# Mutating a helical minibinder against Ignatzschineria PhnN

The surface this binder covers is a helical patch with a short loop running through it, on PhnN, the phosphonate metabolism protein and PRPP-forming 1,5-bisphosphokinase from Ignatzschineria. The patch mixes alanines, threonines and larger aliphatic side chains with several glutamates. The binder is a 67-residue miniprotein that lays two helices across it.

Target sequence: MKRFAYYIMGPSGAGKDSVMAEVSRHFGEQISRPTRYITRKQAVSDAEQHNVLSANTFEEFAEKSCFSLYWEANGFYYGYDKQWLRDLESGKIVLLNGSRSYWEVAKKRHGDQLCPIYLDLSLENQTARLTGRGRESAEEITARISRSAELQHIANHEEIHHLNADQPLESVVKDFIALLLSHSQNQRN

Starting binder: QLSPEEKFRQFIESFDALRRKVLRVLRKMLSGGPPPERRKQLKKVMKLVKKRFKEKKDEYAKEARKQ

Predicted structure:
């Protein structure tokens, strides 16, 4: 039985970072959350530390094939080096912060090693959550809603495991933990 | 069984349905009597949503004609 790195996708407002953090806390040292390389500033509100690079340095690393996965979103670059592949081989559960728009490329490059997880959040609930929180500008809210509408087709890929993010956070976390445990039991040999 | 052209047309029309769903939520929030600053934000989001969804729909329709 294979182990998978879990490539977690979902629209803004679905609670992706919170779900990943709570699942990681549950499994402790059994889980790896590899550090991303980013070209945007590290925000104080970020849930995890990132490796911040200039765009120029990021491009050099990409040209030298240093990244196993890399993508662009909102004018910034994001990437993972190859460490998660080694973590997977060591028997850890690997959680990756995935990108909906990059899934097709990631699947072609690493499809046998990735288990795609999609946090389903209705466009209605996304709209209500983003506007109700008051943390984003009207322009940011609109861009995130529009992007989710543009990317809805990604959720229709048959290989994707869906988690219902219209539920409370703790229910989503419970469902993801159950999925991980079912895979771990199937991989005891 | 839908042809590729029919699937694309269906995708374009889905933008209109999605835009209506989003505007419905925003109108409901406005009808709840929010404070003035929040009303202003909601109205601005509604205006931007109408503009952006139309722009994206037009872009996809133009790309479909080019093949």
């Amino acid at each position: 039985m294979k182990r998978f790195a879990y490539y977690i996708m979902g629209p803004s407002g679905a609670g992706k970072d919170s779900v990943m953090a709570e699942v990681s806390r549950h499994f402790g040292e059994q889980i790896s959350r590899p550090t991303r390389y980013i070209t945007r500033k590290q925000a104080v509100s970020d849930a995890e530390q990132h490796n911040v690079l200039s765009a120029n340095t990021f491009e050099e690393f990409a040209e030298k094939s240093c990244f196993s996965l890399y993508w662009e979103a909102n004018g910034f670059y994001y990437g993972y080096d190859k460490q998660w592949l080694r973590d997977l081989e060591s028997g850890k559960i690997v959680l990756l912060n995935g990108s909906r728009s990059y899934w097709e490329v990631a699947k072609k490059r690493h499809g046998d090693q990735l288990c795609p997880i999609y946090l389903d959040l209705s466009l209605e609930n996304q709209t209500a959550r983003l506007t109700g929180r008051g943390r984003e500008s009207a322009e940011e809210i609109t861009a995130r809603i529009s992007r989710s509408a543009e990317l809805q087709h990604i959720a229709n890929h048959e290989e994707i495991h869906h988690l219902n993010a219209d539920q409370p956070l703790e229910s989503v976390v419970k469902d993801f933990i159950a999925l991980l445990l079912s895979h771990s039991q199937n991989q005891r040999n | 069984q839908l042809s590729p052209e029919e699937k694309f047309r269906q995708f374009i029309e889905s933008f209109d349905a999605l835009r209506r769903k989003v505007l419905r939520v925003l109108r409901k929030m406005l009808s709840g009597g929010p404070p003035p600053e929040r009303r202003k934000q909601l109205k601005k989001v509604m205006k931007l949503v109408k503009k952006r969804f139309k722009e994206k729909k037009d872009e996809y329709a133009k790309e479909a004609r080019k093949q």

All the structures here are computed models, and the binding outcomes are predictions drawn from them, not measurements. Each candidate is compared with the parent sequence, meaning the best design up to that point. Mutations are always in the binder.

## K21R

K21, on the binder's first helix, rests against target E124. It would seem from the model that K21R leaves affinity for the target higher.

The arginine keeps that contact and adds a salt bridge to E124, while binder R52 loses touch with target A143. The likely reason for the gain is that the broad guanidinium group reaches the carboxylate more readily than lysine's amine does. K21R is carried forward.

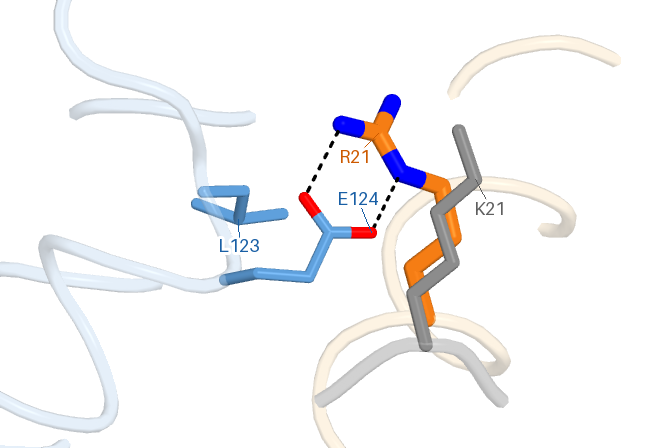
K21R beside target L123 and E124, with the old side chain in gray, the new one in orange and target residues in blue, as in all the close-ups. These views use one predicted model apiece and draw its polar contacts as dashes; a bond that most other predictions lack is treated as absent in the text.

## F15Y

F15, also on the first helix, lies against target A149 and E150. In the F15Y variant, the binder's predicted hold on the target is essentially unchanged.

The tyrosine hydrogen-bonds to target S146 in place of the old packing. Binder Y60 also loses its hydrogen bond and packing with E150, and binder L18 comes away from target Q152. The new bond may simply offset those losses. The parent sequence keeps F15.

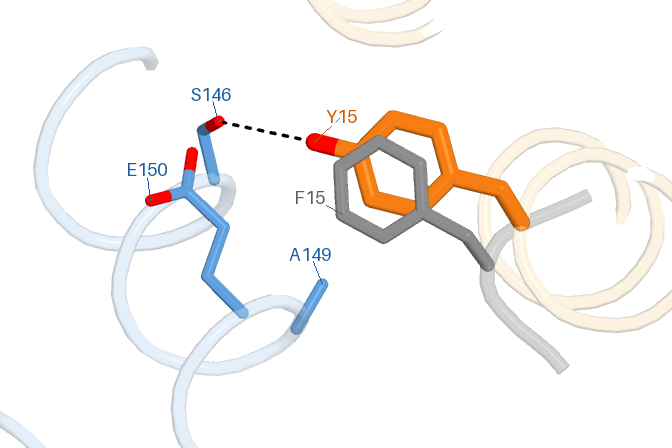
F15Y with target S146, A149 and E150.

## F15E

This candidate swaps the same ring, which covers target A149 and E150, for a carboxylate. Against the target, the F15E variant is predicted to perform far worse than the parent sequence.

The model finds no reliable placement for the binder, so there are no new contacts to read. Glutamate probably costs twice, removing nonpolar surface and bringing negative charge near E150. Since tyrosine is tolerated, an uncharged ring seems to suit this spot. F15 stays.

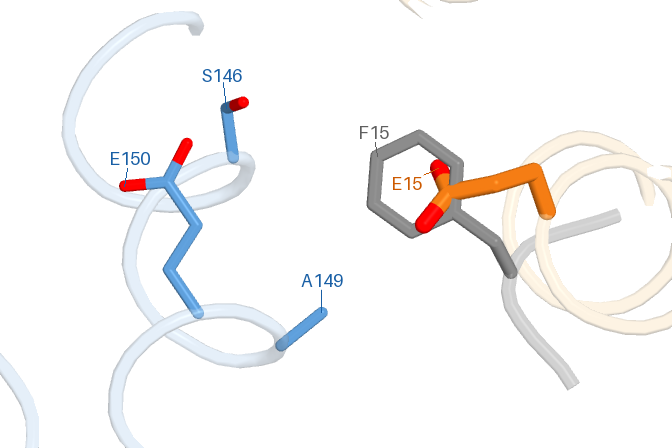
F15E with target S146, A149 and E150.

## S14Q/R21A/V45L/K56M

On the first helix, S14 has no lasting contact with the target, and R21 pairs with target E124. On the second, V45 sits against target A138 and I141, and K56 forms a salt bridge with target E150. The predicted effect of S14Q/R21A/V45L/K56M on binding, judged against the parent sequence, is an improvement.

L45 keeps the valine's partners and extends to target T131 and T142. M56 lies along target S146 and E150, A21 still touches E124, and Q14 makes no consistent contact. Elsewhere, binder R38 gains packing on T131, while binder F15 loses E150, F53 loses S146 and Y60 loses its hydrogen bond to E150.

The salt bridges at 21 and 56 are both gone, so neither appears essential. Better filling by leucine is a plausible explanation, but no mutation here is tested alone. All four are carried forward.

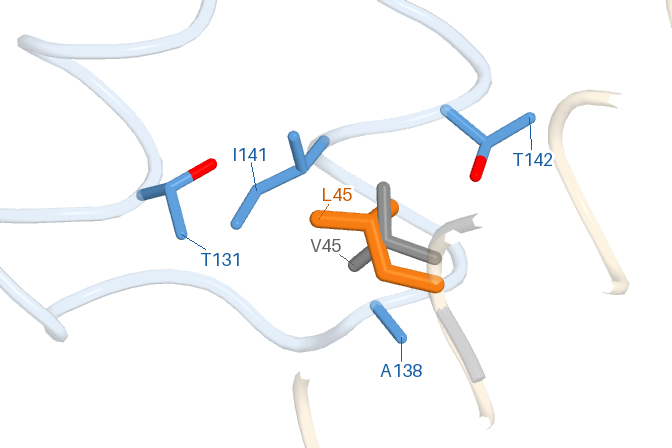
V45L among target T131, A138, I141 and T142.

## L26Q/M56Y

L26, on the first helix, contacts target T127 and T131, and M56 contacts target S146 and E150. The L26Q/M56Y variant is predicted to be a far weaker binder than the parent sequence.

No trustworthy pose emerges. Glutamine may be too polar for a place against the threonines' methyl groups, or a rigid tyrosine may not fit where flexible methionine does. This candidate cannot separate the two, and neither is kept.

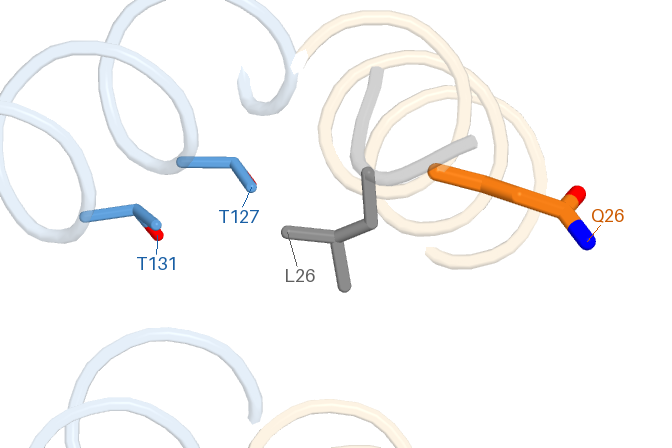
L26Q near target T127 and T131, with the variant overlaid on the parent sequence's pose.

## L18Q/Q41F

L18, on the first helix, touches target L123, A149 and Q152. Q41, on the second, only grazes target E136 and A138. It would seem that L18Q/Q41F leaves predicted affinity for the target higher.

F41 settles against target S137, A138 and I141, where the loop joins a helix. Q18 retains L123 and A149 but not Q152, and binder E59 now sits near the like-charged E150. A ring covering previously underused nonpolar surface could explain the gain, although the mutations are not tested separately. Both join the parent sequence.

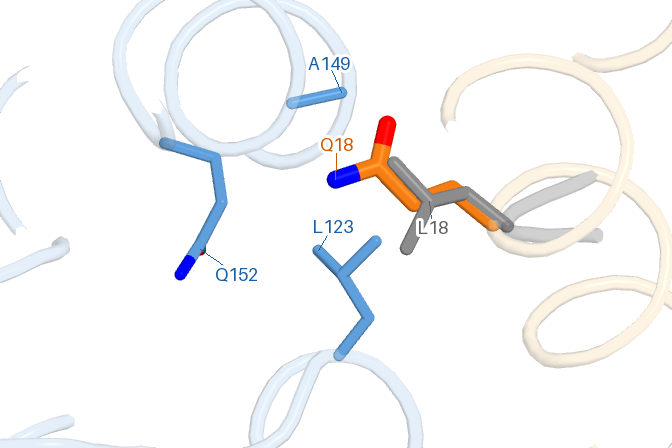
L18Q with target L123, A149 and Q152.

## L26E/F41Y

In the current parent sequence, L26 leans on target T127, and F41 covers target S137, A138 and I141. In the L26E/F41Y variant, the binder's modelled hold on the target is far weaker.

The complex cannot be modelled with confidence. Partly burying a carboxylate at 26 looks like the harsher change, and L26Q is also part of a large predicted loss. Still, the added hydroxyl at 41 cannot be cleared of blame. Both are dropped.

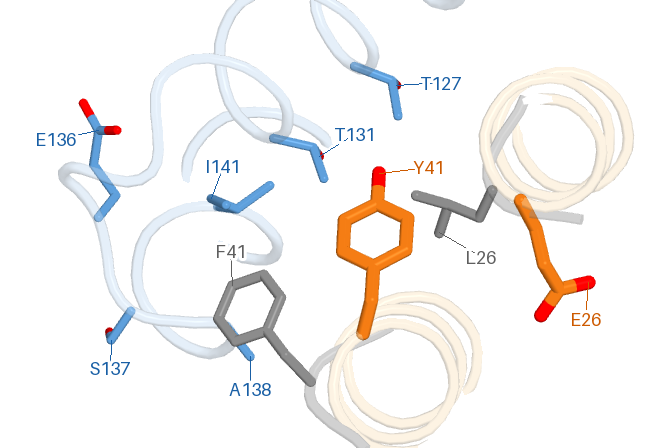
L26E and F41Y overlaid on the parent sequence's pose, with target T127, T131, E136, S137, A138 and I141.

## V49E

V49, on the second helix, just brushes target T142. Against the target, the V49E variant is predicted to perform far worse than the parent sequence.

The binder shifts, and E49 forms a salt bridge with target R109, outside the original patch. Binder A21 loses target E124, V22 loses L123, and L45 loses T131. The original pose probably cannot accommodate a charge here, and the new ion pair does not repay the lost packing. A residue with little direct contact can still be hard to replace. V49 stays.

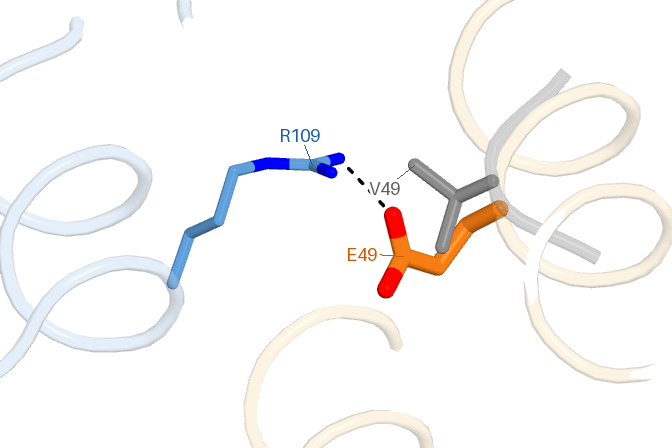
V49E and target R109, with the previous binder overlaid on the new pose.

## F15K/V25R/F41K/L45R

On the first helix, F15 touches target A149, and V25 touches E124, T127 and A128. On the second, F41 covers target S137, A138 and I141, and L45 covers T131, A138 and I141. The computed effect of F15K/V25R/F41K/L45R on binding, judged against the parent sequence, is a large reduction.

The model gives no dependable binding mode. Positive charge might look attractive for a target bearing so many glutamates, but these positions mostly face uncharged side chains. Burying charges there probably costs more than it returns, though the share of each mutation is unknown. None is kept.

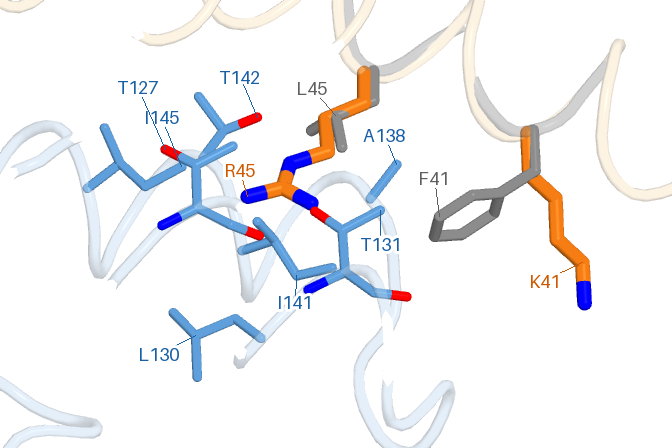
F41K and L45R overlaid on the parent sequence's pose, with target T127, L130, T131, A138, I141, T142 and I145.

## F11Y

F11, early in the first helix, has no regular partner on the target. The F11Y variant is predicted to be about the same as the parent sequence in binding.

Y11 only skims target E150. The position seems too peripheral for a hydroxyl to matter much, and the parent sequence keeps F11.

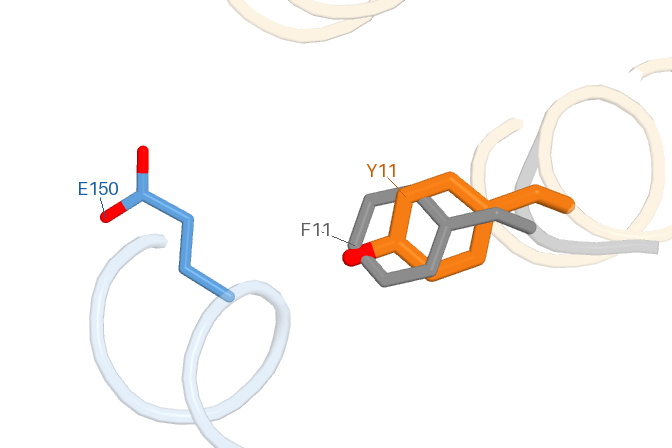
F11Y and target E150.

## L42I

L42, on the second helix, now makes only glancing contact with target T131. It would seem that L42I leaves computed affinity for the target about where it was.

I42 has no persistent target contact, while nearby binder L45 picks up target T142. Exchanging one aliphatic shape for another at such a lightly engaged position apparently changes little. L42 stays.

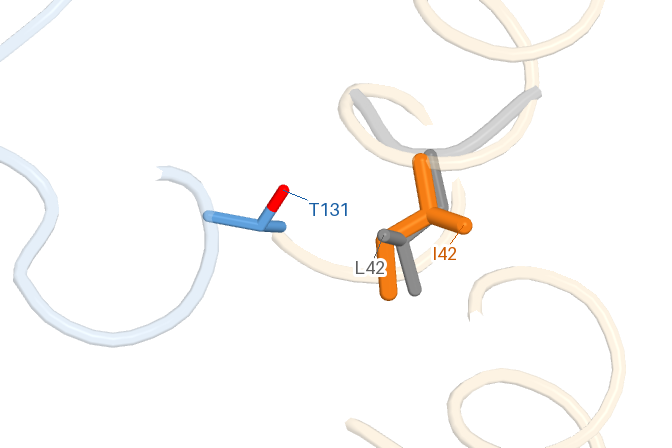
L42I and target T131.

## F15Y/A21T/L48K/V49A

F15 touches target A149, and A21 touches target E124. On the second helix, L48 spans target A138, E139 and T142, while V49 lightly meets T142. In the F15Y/A21T/L48K/V49A variant, the binder's predicted hold on the target is weaker.

K48 keeps A138 and E139 and forms a salt bridge with the latter, but gives up T142. Y15 has no stable contact, T21 adds target L123, and A49 still grazes T142. Binder Q18 gains a hydrogen bond to target Q152 and L26 regains T131, while V22 loses I145.

The new polar interactions may not make up for thinner packing around T142 and I145. F15Y alone is neutral in an earlier parent sequence, which casts some suspicion on the other mutations without singling one out. None is carried forward.

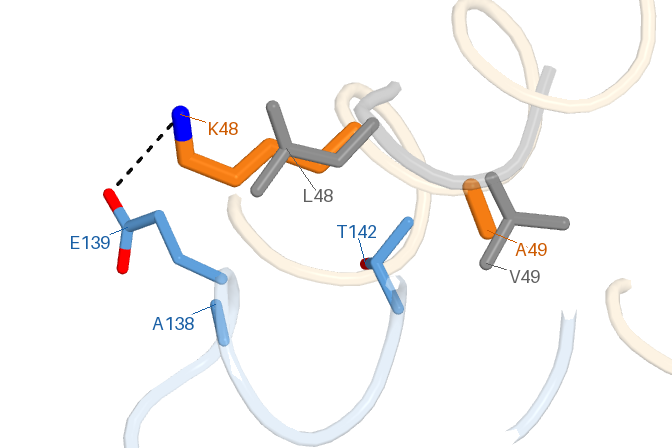
L48K and V49A with target A138, E139 and T142.

## Q18E/L26I/L42V/L45M

Q18 contacts target L123 and A149, L26 contacts T127, L42 grazes T131, and L45 sits on T131, A138 and I141. Against the target, the Q18E/L26I/L42V/L45M variant is predicted to perform worse than the parent sequence.

I26 and M45 keep the same partners, and V42 loses its light contact. E18 holds L123 and hydrogen-bonds to target Q152, but leaves A149. Binder M29 loses target A128, R38 loses its packing on T131, and E59 is no longer near E150.

These contacts do not point to a clear cause. Small packing losses may add up, and the beta-branched isoleucine and valine favor helices less than leucine does. The parent sequence stands.

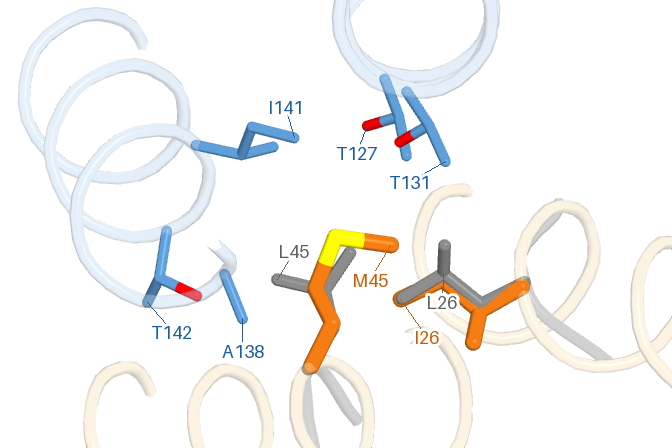
L26I and L45M with target T127, T131, A138, I141 and T142.

## A21N/L45F/V49Q/M56I

A21 rests on target E124, and L45 on T131, A138 and I141. V49 has slight contact with T142, and M56 lies along S146 and E150. The modelled effect of A21N/L45F/V49Q/M56I on binding, judged against the parent sequence, is a large reduction.

Locally, the new residues look well connected. F45 adds target T127 and T142, Q49 meets T142 and I145 and hydrogen-bonds to S146, and N21 and I56 keep their predecessors' partners. On the first helix, however, binder R24 loses its salt bridge to E124, V25 loses A128, and M29 loses T131.

One reading is that extra bulk at 45 and 49 wedges the first helix away from the target. All four mutations are dropped.

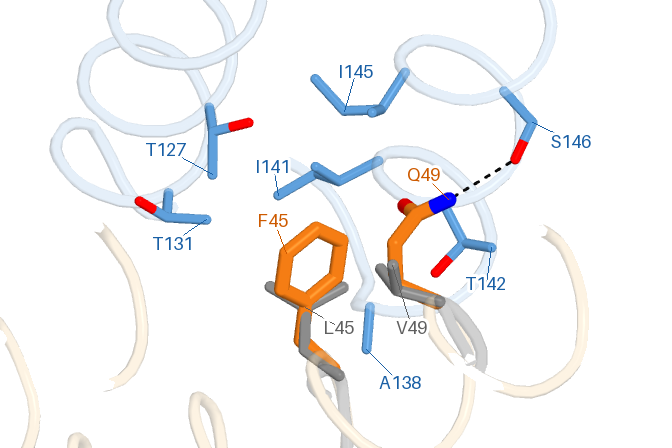
L45F and V49Q with target T127, T131, A138, I141, T142, I145 and S146.

## Q14I/L26S/F41E/M56K

In this parent sequence, Q14 reaches target Q152 and L26 touches T127. F41 covers target S137, A138 and I141, and M56 lies on S146 and E150. The Q14I/L26S/F41E/M56K variant is expected to be a far weaker binder than the parent sequence.

S26 makes no sustained contact, and E41 only brushes S137 and A138. I14 meets target A149, and K56 restores the salt bridge to E150. Binder F11, F15 and Q18 pick up target E150, S146 and I145 respectively, but Q18 loses A149, V22 loses L123, and F53 loses I145.

Removing the nonpolar side chains at 26 and 41 is the likeliest cause, though neither change is isolated. None of these mutations is kept.

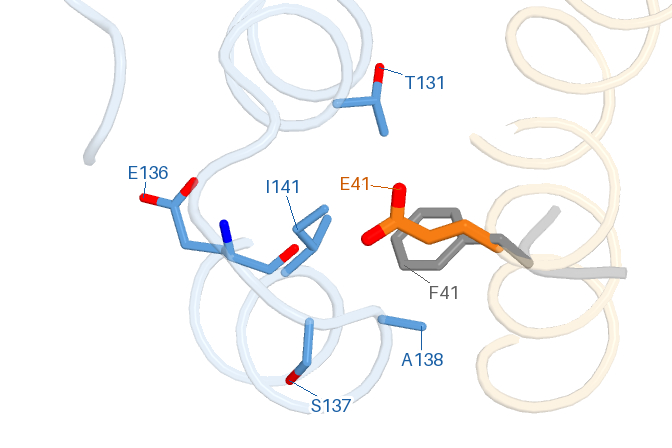
F41E with target T131, E136, S137, A138 and I141.

## The best design

The best design overall is the candidate that introduces L18Q/Q41F. Relative to the start it carries S14Q/L18Q/K21A/Q41F/V45L/K56M, with the early arginine at 21 replaced by alanine. It is predicted to bind far better than the starting binder, and its interface is modelled with confidence.

Best sequence: QLSPEEKFRQFIEQFDAQRRAVLRVLRKMLSGGPPPERRKFLKKLMKLVKKRFKEMKDEYAKEARKQ

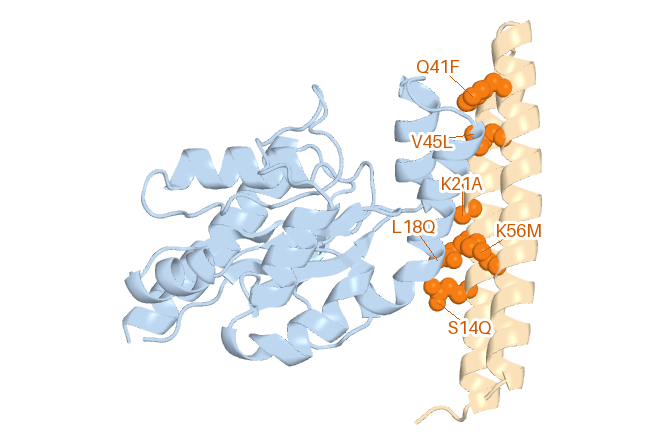
The whole final complex, with the target in pale blue, the binder in pale orange and the side chains that differ from the start as orange spheres.

## What this target wants from a binder

The predictions favor continuous nonpolar packing from both binder helices. On the first, aliphatic V22, V25, L26 and M29 cover target L123, T127, A128, T131 and I145, and an uncharged ring at 15 sits near A149. On the second, the favored set is phenylalanine at 41 and leucines at 45 and 48 over target A138, I141 and T142, with F53 on I145 and A149 and methionine at 56 along S146 and E150. Most of this evidence comes from combined mutations, and some positions, including 22, 29 and 53, are never varied.

Polar interactions fit around that core. Binder R24, K44 and R52 pair with target E124, E139 and E150, and R38 hydrogen-bonds to the backbone of T131. Position 21 accommodates arginine or alanine, glutamine is accepted at 14 and 18, and conservative swaps at 11 and 42 are predicted to be neutral.

The clearest things to avoid are glutamate at 15 or 49, each predicted to be very costly alone. The models also disfavor combinations with a polar residue at 26, a charge at 41 or 45, or extra bulk at both 45 and 49. They give no reason to trade core packing for another salt bridge or hydrogen bond.